# Reading a Binder Interface: Substitutions Against the ATP Synthase Epsilon Chain

The target is the ATP synthase epsilon chain.

Target sequence: MATMQCDVVSVKESIYSGQVTMLIAKGAGGELGILPGHAPLVTLLQPGPIRVQLENGTEEIVYVSGGVLEVQPHVVTVLADTAIRADNLDEAAILEARKNAEQLLANQKSDLDSAAALASLSEISGQLETIRKIKNRAL

Starting binder, which serves as the first template: SEREREARATAIFRELLRIFRGLFRGDEEVARRVTEEELEEMLEEFERLSKDPKLRREARRLVERMIEMLRERRRR

A model of the two together, with the target as the first chain:
Amino acid sequence: MATMQCDVVSVKESIYSGQVTMLIAKGAGGELGILPGHAPLVTLLQPGPIRVQLENGTEEIVYVSGGVLEVQPHVVTVLADTAIRADNLDEAAILEARKNAEQLLANQKSDLDSAAALASLSEISGQLETIRKIKNRAL
Amino acid sequence: SEREREARATAIFRELLRIFRGLFRGDEEVARRVTEEELEEMLEEFERLSKDPKLRREARRLVERMIEMLRERRRR
């Protein structure tokens, strides 16, 4: 099975490095699947899961807050402000943040707080999507 | 202090990534504000502060891409 080098790097540290058979990520125009040998590509990512599939059939999942995807035929790199392995996401804290943002929107009469709350909900949605991916894998 | 150096390095890399996203999206304000000299100075400072060779490599590659983007805009 063909493989490529995959690096997921945040501004603070490398989060994942290894040989993978496929990378799946949320691009601006929708979900992208990258296989070894893919033509060069640079694009931006939306908040959400990065899924990498390994040769042994297992899958690693990393949340990114958005970032840059760079594709070369045998190397794929994700650069992000925030990257967290899905196993390290705190679901209880994420659900509390969602509740708070939703309450702010429901009770808000100010345009400014609404914009901030909507931005937070976009990131929270990506984090919850990432958690769902890992839960479905474990079931 | 070491904590201050680490925080400074992280802040630089975060800003480099923000600038890259702006240039990639065609943000004219970002393109007008940023020069090659400024990007190289940011990279040199990051490389001095960061102890992680993988982060240094990625920051350098990012800056190299940004410099090429700026040069392409000037060539027309």
């Amino acid at each position: 099975m063909a493989t490529m080098q995959c690096d997921v790097v945040s501004v603070k540290e490398s989060i994942y490095s290894g040989q993978v058979t496929m990378l799946i990520a949320k691009g601006a125009g929708g979900e992208l699947g990258i296989l070894p040998g893919h033509a060069p590509l640079v694009t931006l990512l939306q908040p959400g899961p990065i899924r990498v599939q390994l040769e042994n059939g297992t899958e690693e999942i990393v949340y990114v807050s958005g970032g840059v995807l760079e594709v070369q035929p045998h190397v794929v790199t994700v650069l992000a402000d925030t990257a967290i392995r899905a196993d390290n996401l705190d679901e209880a804290a994420i659900l509390e943040a969602r509740k708070n943002a939703e309450q702010l929107l429901a009770n808000q009469k100010s345009d400014l707080d609404s914009a901030a709350a909507l931005a937070s909900l976009s990131e929270i949605s990506g984090q919850l999507e990432t958690i769902r991916k890992i839960k479905n894998r474990a079931l | 202090s070491e904590r201050e150096r680490e925080a400074r390095a992280t802040a630089i890399f975060r800003e480099l990534l923000r600038i890259f996203r702006g240039l990639f999206r065609g943000d004219e304000e970002v393109a007008r504000r940023v020069t090659e000299e400024e990007l190289e100075e940011m990279l040199e400072e990051f490389e001095r502060l960061s102890k992680d060779p993988k982060l240094r490599r990625e920051a350098r590659r990012l800056v190299e891409r940004m410099i090429e983007m700026l040069r392409e805009r000037r060539r027309r």

Every structure and every binding outcome below is computed; nothing here has been measured in a laboratory.

## Step 1: leucine 55 to tryptophan

A colleague asks for a check: is the binder with leucine 55 to tryptophan, a substitution on helix 4, a better binder than the template?

Prediction: No, it is a much poorer binder. The template stays as it is.

In the template, the binder's Leu55 rests against the target's Lys12 and Glu13. With tryptophan there, the model no longer gives a placement that can be trusted, so no new contacts can be read. One plausible inference is size: tryptophan is far bulkier than leucine, and this spot may not have room for it.

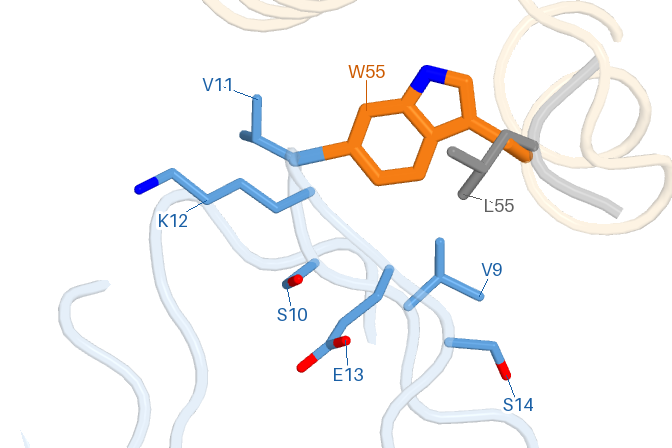
Leucine 55 to tryptophan, with the old side chain in gray, the new one in orange and target residues Val9, Ser10, Val11, Lys12, Glu13 and Ser14 in blue. Throughout, dashed lines are the polar contacts of just the one model drawn; the text follows the consensus of the predictions, so the two can differ.

## Step 2: four substitutions on helix 1

Assess whether a variant carrying phenylalanine 13 to leucine, arginine 14 to lysine, phenylalanine 20 to methionine and arginine 25 to valine is likely to gain or lose affinity for the target.

Prediction: Likely to lose affinity. The template is kept.

Leu13 keeps the old contact with the target's Val11 and adds Leu79. Lys14 leaves the target's Asp81 for Val11, Met20 stays on Val68, and Val25 only grazes Leu44, which Arg25 had covered. On helix 4, Leu55 gains Val9 and Val11, and Glu58 gains Thr77. Against that, the binder's Leu17 lets go of the target's Ala80, Phe24 lets go of Val42, and Arg61 loses its salt bridge with Glu70. Losing that pairing of opposite charges may contribute to the result, but four substitutions arrive together and none can be blamed alone.

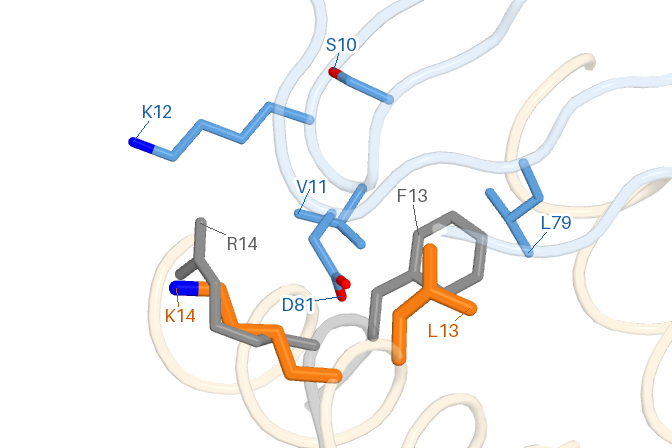
Phenylalanine 13 to leucine and arginine 14 to lysine, shown with target residues Ser10, Val11, Lys12, Leu79 and Asp81.

## Step 3: phenylalanine 24 to methionine

Is phenylalanine 24 to methionine, on helix 1, an upgrade?

Prediction: No, a steep downgrade. The template does not change.

The binder's Phe24 lies across the target's Val42, Thr43 and Leu44, a largely greasy stretch of strand. Once methionine replaces it, the modelled complex becomes too uncertain to interpret. Methionine is also nonpolar, so a clash of polarity is not the obvious cause, and the contacts offer no firm explanation.

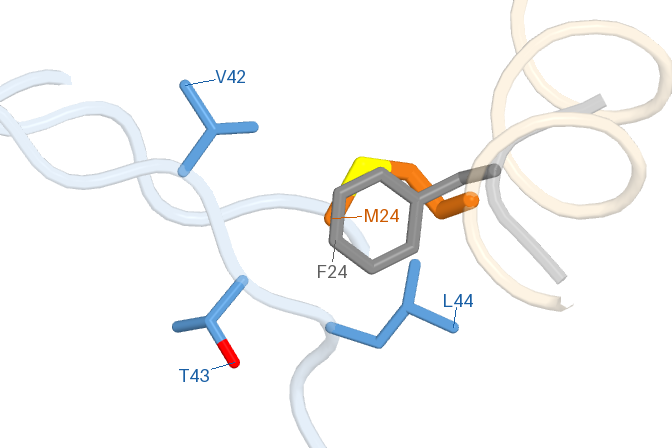
Phenylalanine 24 to methionine, shown with target residues Val42, Thr43 and Leu44.

## Step 4: phenylalanine 24 to isoleucine

Up, down, or flat: where does binding go after phenylalanine 24 to isoleucine?

Prediction: Down, though not as far as with methionine at the same position. The template stands.

This time the pose is readable. The binder's Ile24 still touches the target's Val42 and Leu44, gives up Thr43 and picks up Val68. Elsewhere, the binder's Thr10 gains Val11, while Lys54 loses its hydrogen bond to the target's Ser17. One contact is swapped for another at position 24 itself, so the contacts do not clearly account for the decline.

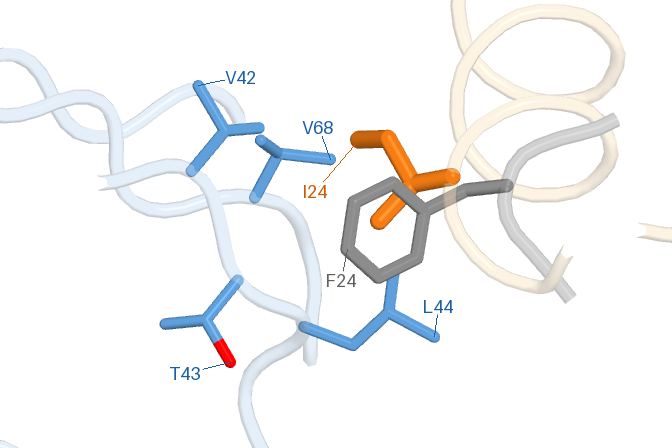
Phenylalanine 24 to isoleucine, shown with target residues Val42, Thr43, Leu44 and Val68.

## Step 5: phenylalanine 20 to methionine

Summarise the binding consequence of phenylalanine 20 to methionine, made alone on helix 1.

Prediction: Strongly reduced binding. The template is retained.

The binder's Phe20 sits on the target's Val68. In step 2, methionine at this position kept that contact in the company of three other substitutions; alone, it leaves the model without a dependable arrangement. Both side chains are nonpolar, so polarity does not explain the drop, and without a reliable pose the contacts cannot either.

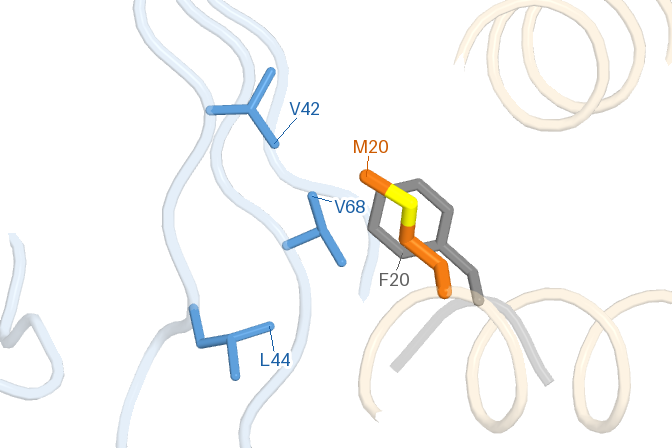
Phenylalanine 20 to methionine, shown with target residues Val42, Leu44 and Val68.

## Step 6: leucine 17 to serine

With leucine 17 to serine on helix 1, would the binder hold onto the target more firmly?

Prediction: No, far less firmly. The template carries on unchanged.

The binder's Leu17 touches three target residues in a row: Leu79, Ala80 and Asp81. With serine in its place, the predicted interface loses its definition. A reasonable inference is that a small, polar side chain cannot replace the greasy surface that leucine offers to the target's Leu79 and Ala80.

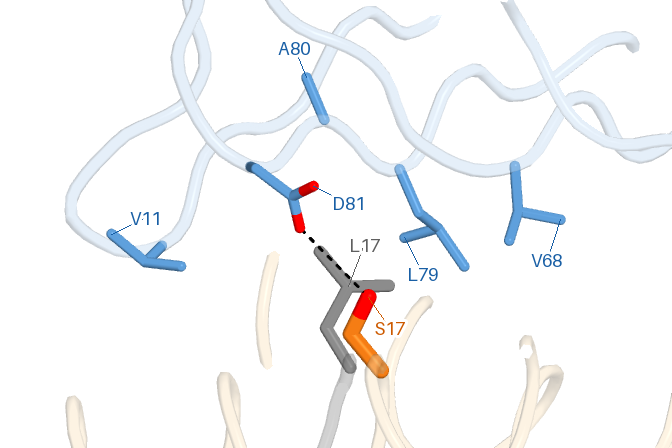
Leucine 17 to serine, shown with target residues Val11, Val68, Leu79, Ala80 and Asp81.

## Step 7: leucine 55 to aspartate

A second check on a familiar position: is the version with leucine 55 to aspartate a better binder than the template?

Prediction: No, a much poorer one. The template remains in place.

The template still has Leu55 against the target's Lys12 and Glu13. Aspartate could in principle attract the lysine, but it would also repel the glutamate, and it gives up leucine's greasy surface. No trustworthy pose emerges to show which effect matters. Tryptophan, a largely nonpolar residue, also fails here in step 1, so added charge cannot be the whole story at this position.

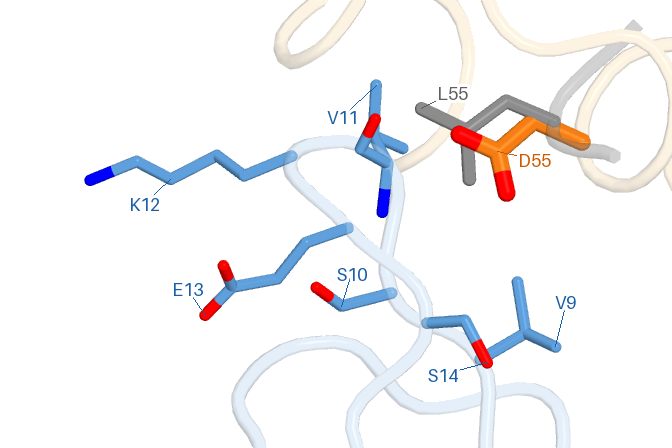
Leucine 55 to aspartate, shown with target residues Val9, Ser10, Val11, Lys12, Glu13 and Ser14.

## Step 8: arginine 14 to lysine

Assess whether arginine 14 to lysine, now made by itself, is likely to gain or lose affinity for the target.

Prediction: Likely to gain affinity. The substitution is carried forward, and the template now has Lys14.

The binder's Arg14 lies against the target's Asp81; Lys14 turns to Val11 instead. Leu17 loses its contact with the target's Ala80, and Glu58 loses Val9. The positive charge is kept, but the contact list does not look richer, so the contacts do not explain the gain. The result does inform step 2: this substitution is favourable alone, so the loss there probably comes from the other three or from the combination.

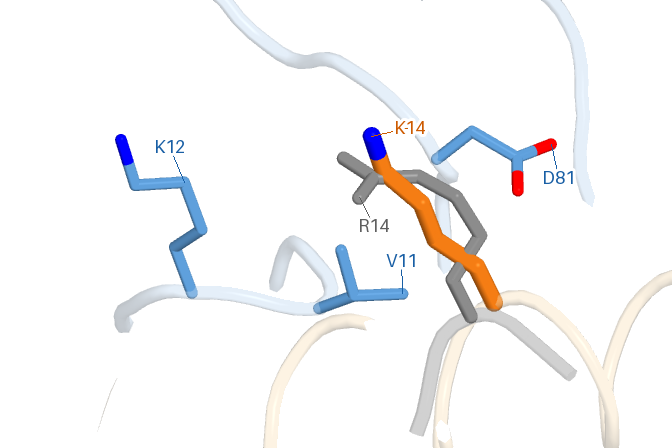
Arginine 14 to lysine, shown with target residues Val11, Lys12 and Asp81.

## Step 9: four substitutions across helix 1, a loop and helix 4

Is the combination of phenylalanine 13 to tyrosine, phenylalanine 20 to leucine, aspartate 52 to tyrosine and leucine 55 to arginine an upgrade?

Prediction: No, a severe downgrade. The template with Lys14 is kept.

In that template, the binder's Phe13 touches the target's Val11, Phe20 covers Leu44 and Val68, and Leu55 meets Lys12 and Glu13. Asp52, in a loop, makes only glancing contact with Ser14. None of the four new side chains has a placement worth trusting. Arginine 55 would bring a positive charge close to the target's Lys12, which may hurt, but the combination does not isolate that effect.

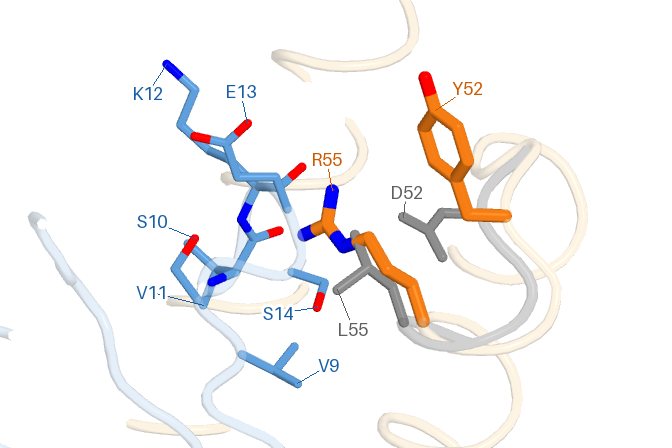
Leucine 55 to arginine and aspartate 52 to tyrosine, laid onto the earlier design's pose and shown with target residues Val9, Ser10, Val11, Lys12, Glu13 and Ser14.

## Step 10: leucine 55 to methionine

Up, down, or flat: what happens to binding after leucine 55 to methionine?

Prediction: Down, and sharply. The template is unchanged.

This is a mild replacement, one nonpolar side chain of moderate size for another. Even so, the position beside the target's Lys12 and Glu13 can no longer be modelled with confidence. Neither polarity nor a great difference in size accounts for this, and the contacts give no answer. What can be said is that the predictions are unusually sensitive to this position.

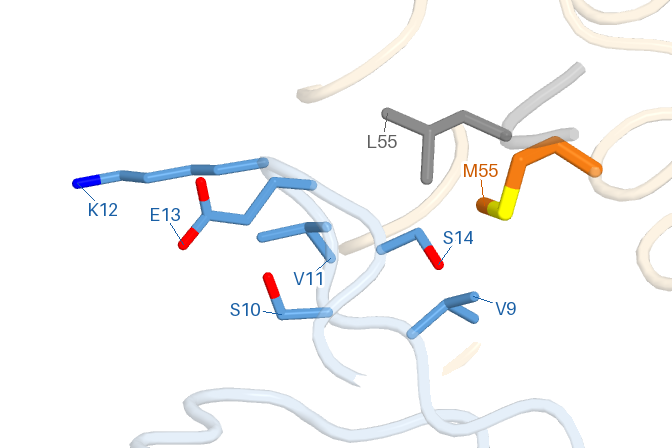
Leucine 55 to methionine, shown with target residues Val9, Ser10, Val11, Lys12, Glu13 and Ser14.

## Step 11: arginine 65 to tryptophan

Summarise the binding consequence of arginine 65 to tryptophan, on helix 4.

Prediction: Greatly reduced binding. The template holds its place.

The binder's Arg65 touches the target's Val42 and Glu70 and forms a salt bridge with Glu70. Trp65 keeps only Val42. Arg61 moves onto Glu70 and Glu58 gains Thr77, but Thr10 loses the target's Lys12 and Leu55 loses Glu13. The likeliest reason is charge: tryptophan cannot form the salt bridge that arginine makes with Glu70.

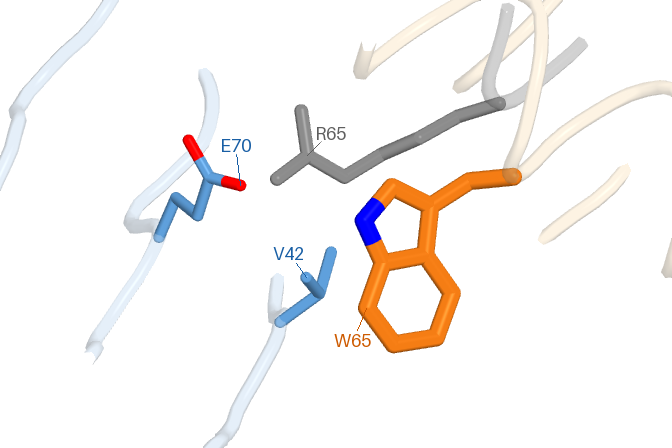
Arginine 65 to tryptophan, shown with target residues Val42 and Glu70.

## Step 12: arginine 21 to methionine

With arginine 21 to methionine on helix 1, would the binder keep a firmer hold on the target?

Prediction: No, a far weaker one. The template is not altered.

The binder's Arg21 touches the target's Leu44 and forms a salt bridge with Asp81. Met21 touches Gly67 instead. The binder's Lys14 swings over to make its own salt bridge with Asp81, and Leu17 regains Ala80, while Phe20 loses Leu44. Removing the positive charge at position 21 probably costs binding, and the rescue by Lys14 does not appear to make up for it.

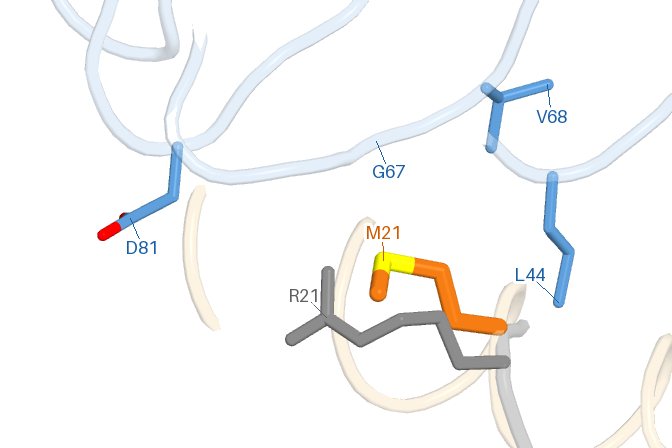
Arginine 21 to methionine, shown with target residues Leu44, Gly67, Val68 and Asp81.

## Step 13: threonine 10 to lysine

Another request for a check: does threonine 10 to lysine, on helix 1, make a better binder than the template?

Prediction: No, a much poorer one. The template stays put.

The binder's Thr10 rests on the target's Val11 and Lys12. Lysine at this position leaves the modelled interface unresolved. The simplest inference is repulsion, since the substitution puts a second positive charge near the target's Lys12.

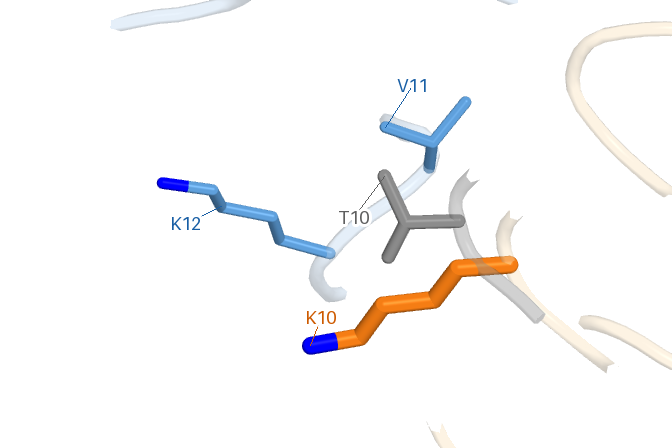
Threonine 10 to lysine, shown with target residues Val11 and Lys12.

## Step 14: phenylalanine 20 to valine

Assess whether phenylalanine 20 to valine is likely to gain or lose affinity for the target.

Prediction: Likely to lose a great deal of affinity. The template is kept.

The binder's Phe20 now covers the target's Leu44 as well as Val68. Valine is nonpolar but much smaller, and the model cannot place it reliably. Lost greasy surface may be part of the reason, although the uncertain pose prevents a direct comparison.

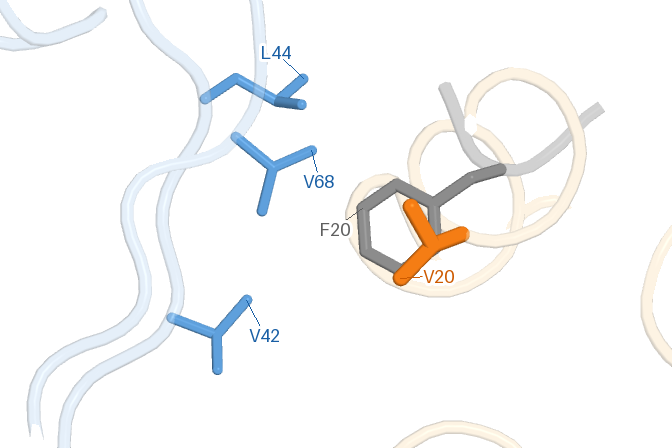
Phenylalanine 20 to valine, shown with target residues Val42, Leu44 and Val68.

## Step 15: phenylalanine 20 to tryptophan

Is phenylalanine 20 to tryptophan an upgrade?

Prediction: No, a marked downgrade. The template keeps Phe20.

Here the contacts and the outcome part ways. The binder's Trp20 holds on to the target's Leu44 and Val68 and even adds Val42, yet the predicted binding falls heavily. The contacts do not explain this. Tryptophan's extra bulk may carry a cost that a contact list does not show; in any case, an aromatic ring is not sufficient at this position.

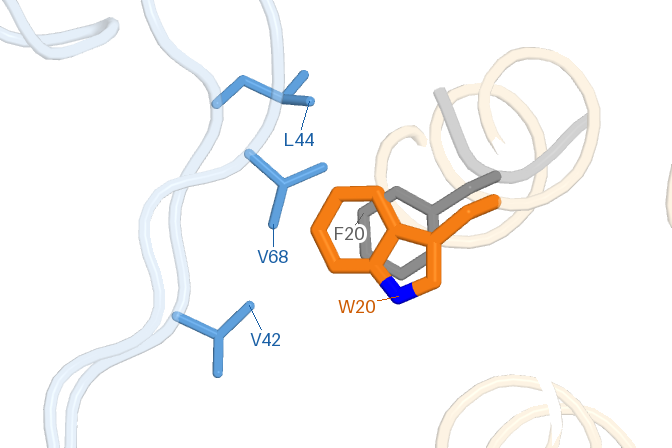
Phenylalanine 20 to tryptophan, shown with target residues Val42, Leu44 and Val68.

## Step 16: leucine 55 to tyrosine

Up, down, or flat: how does binding respond to leucine 55 to tyrosine?

Prediction: Down, by a large amount. The template retains Leu55.

Leucine's contacts with the target's Lys12 and Glu13 are again replaced by an arrangement too doubtful to read. Tyrosine is larger than leucine and carries a polar hydroxyl group, and either feature could be unwelcome. Methionine has neither and also fails, so no single property explains all the results at this position.

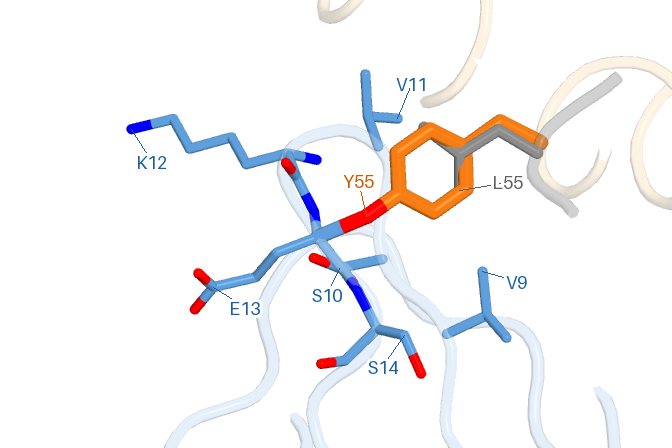
Leucine 55 to tyrosine, shown with target residues Val9, Ser10, Val11, Lys12, Glu13 and Ser14.

## Step 17: arginine 21 to lysine

Summarise the binding consequence of arginine 21 to lysine.

Prediction: Enhanced binding. The substitution joins the template, which now has Lys14 and Lys21.

The binder's Lys21 keeps both of arginine's interactions: contact with the target's Leu44 and the salt bridge with Asp81. Beside the methionine result in step 12, this fits the idea that a positive charge is useful here. It does not show why lysine should surpass arginine, because the listed contacts are the same.

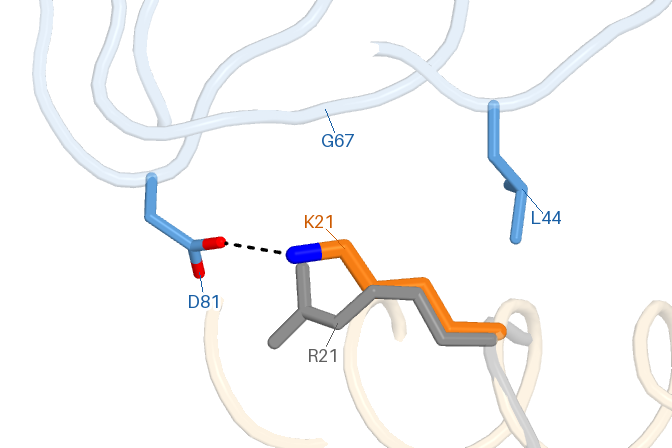
Arginine 21 to lysine, shown with target residues Leu44, Gly67 and Asp81.

## Step 18: four substitutions on helices 1, 3 and 4

With phenylalanine 24 to valine, glutamate 41 to arginine, glutamate 58 to valine and leucine 62 to methionine made together, would the binder hold onto the target more firmly?

Prediction: Yes, more firmly. All four enter the template.

The binder's Val24 keeps Phe24's contacts with the target's Val42, Thr43 and Leu44, and Met62 stays on Leu79. Position 41, on helix 3, has no steady contact with the target before or after. The largest local change is at position 58: Glu58 sits near the target's Glu70, a like charge, whereas Val58 touches Asp7, Val9, Thr77 and Leu79. Lys54 trades its salt bridge with Asp7 and hydrogen bond to Ser17 for looser contacts with Ser14 and Ser17, Arg61 gains a salt bridge with Asp7, and Arg25 loses Leu44. Relief of charge repulsion at position 58 is a plausible contributor, but the bundle does not isolate it.

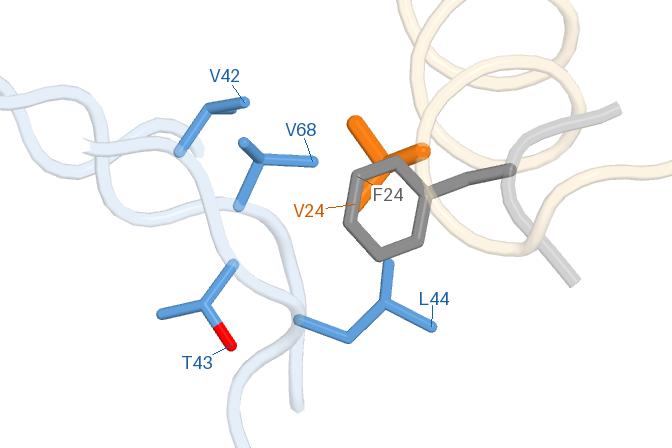
Phenylalanine 24 to valine, shown with target residues Val42, Thr43, Leu44 and Val68.

## Step 19: valine 24 to alanine

One more check: is the version with valine 24 to alanine a better binder than the template?

Prediction: No, the two are about on par. The template keeps Val24.

The binder's Ala24 retains only the target's Leu44, giving up Val42 and Thr43. Its neighbours pick up contacts: Phe20 gains Glu70 and Leu79, and Lys21 gains Val68. These gains may offset the smaller side chain, which would fit a level result.

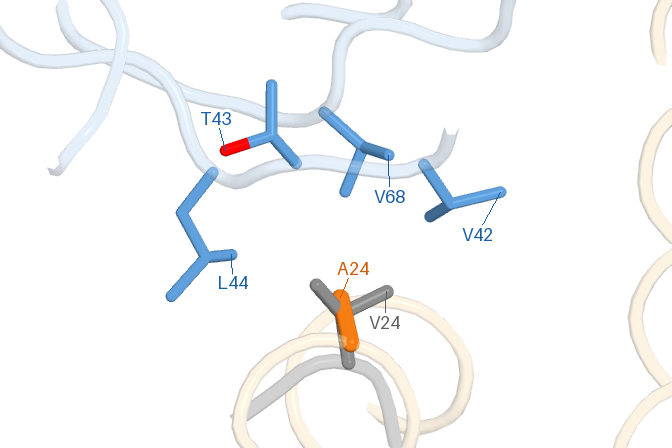
Valine 24 to alanine, shown with target residues Val42, Thr43, Leu44 and Val68.

## The best design

The overall best is the template from step 18, carrying Lys14, Lys21, Val24, Arg41, Val58 and Met62. It is predicted to bind far better than the starting design, and its modelled interface is confident.

Final binder sequence: SEREREARATAIFKELLRIFKGLVRGDEEVARRVTEEELERMLEEFERLSKDPKLRRVARRMVERMIEMLRERRRR

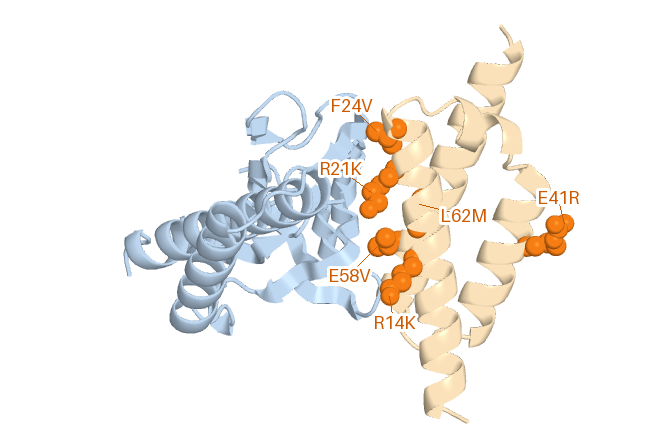
The whole final complex, with the target in pale blue, the binder in pale orange and the side chains that differ from the start as orange spheres.

## What this target wants from a binder

The predictions favor a greasy core flanked by positive charges. On helix 1, Leu17 meets the target's Leu79, Ala80 and Asp81, and serine fails there. Phe20 covers Val42 and Val68; methionine, valine and tryptophan each fail alone, so phenylalanine is the safe choice. On helix 4, Leu55 meets Val9 and Glu13, and none of the replacements tried is favored, although arginine was tested only within a group.

Position 24 is harder to read. Methionine and isoleucine lose to phenylalanine, valine arrives in a successful group, and alanine then matches valine. A modest nonpolar side chain is acceptable in the final setting, but valine's own contribution is unproven.

Positive charge is favored where the target is acidic. Lysine is the better choice at position 21, facing Asp81, and arginine at position 65, facing Glu70. Arg57 and Arg61 both pair with Asp7 in the final model, though neither was varied. Lysine is also favored at position 14, for reasons the contacts leave open.

The predictions advise against adding positive charge at position 10, near the target's Lys12, and against giving up the charge at positions 21 and 65. They also hint that a negative charge at position 58, near Asp7 and Glu70, is best replaced by a nonpolar side chain, a lesson that rests on a grouped change. Finally, contact lists need care: tryptophan 20 gains a contact and is still predicted to bind far worse.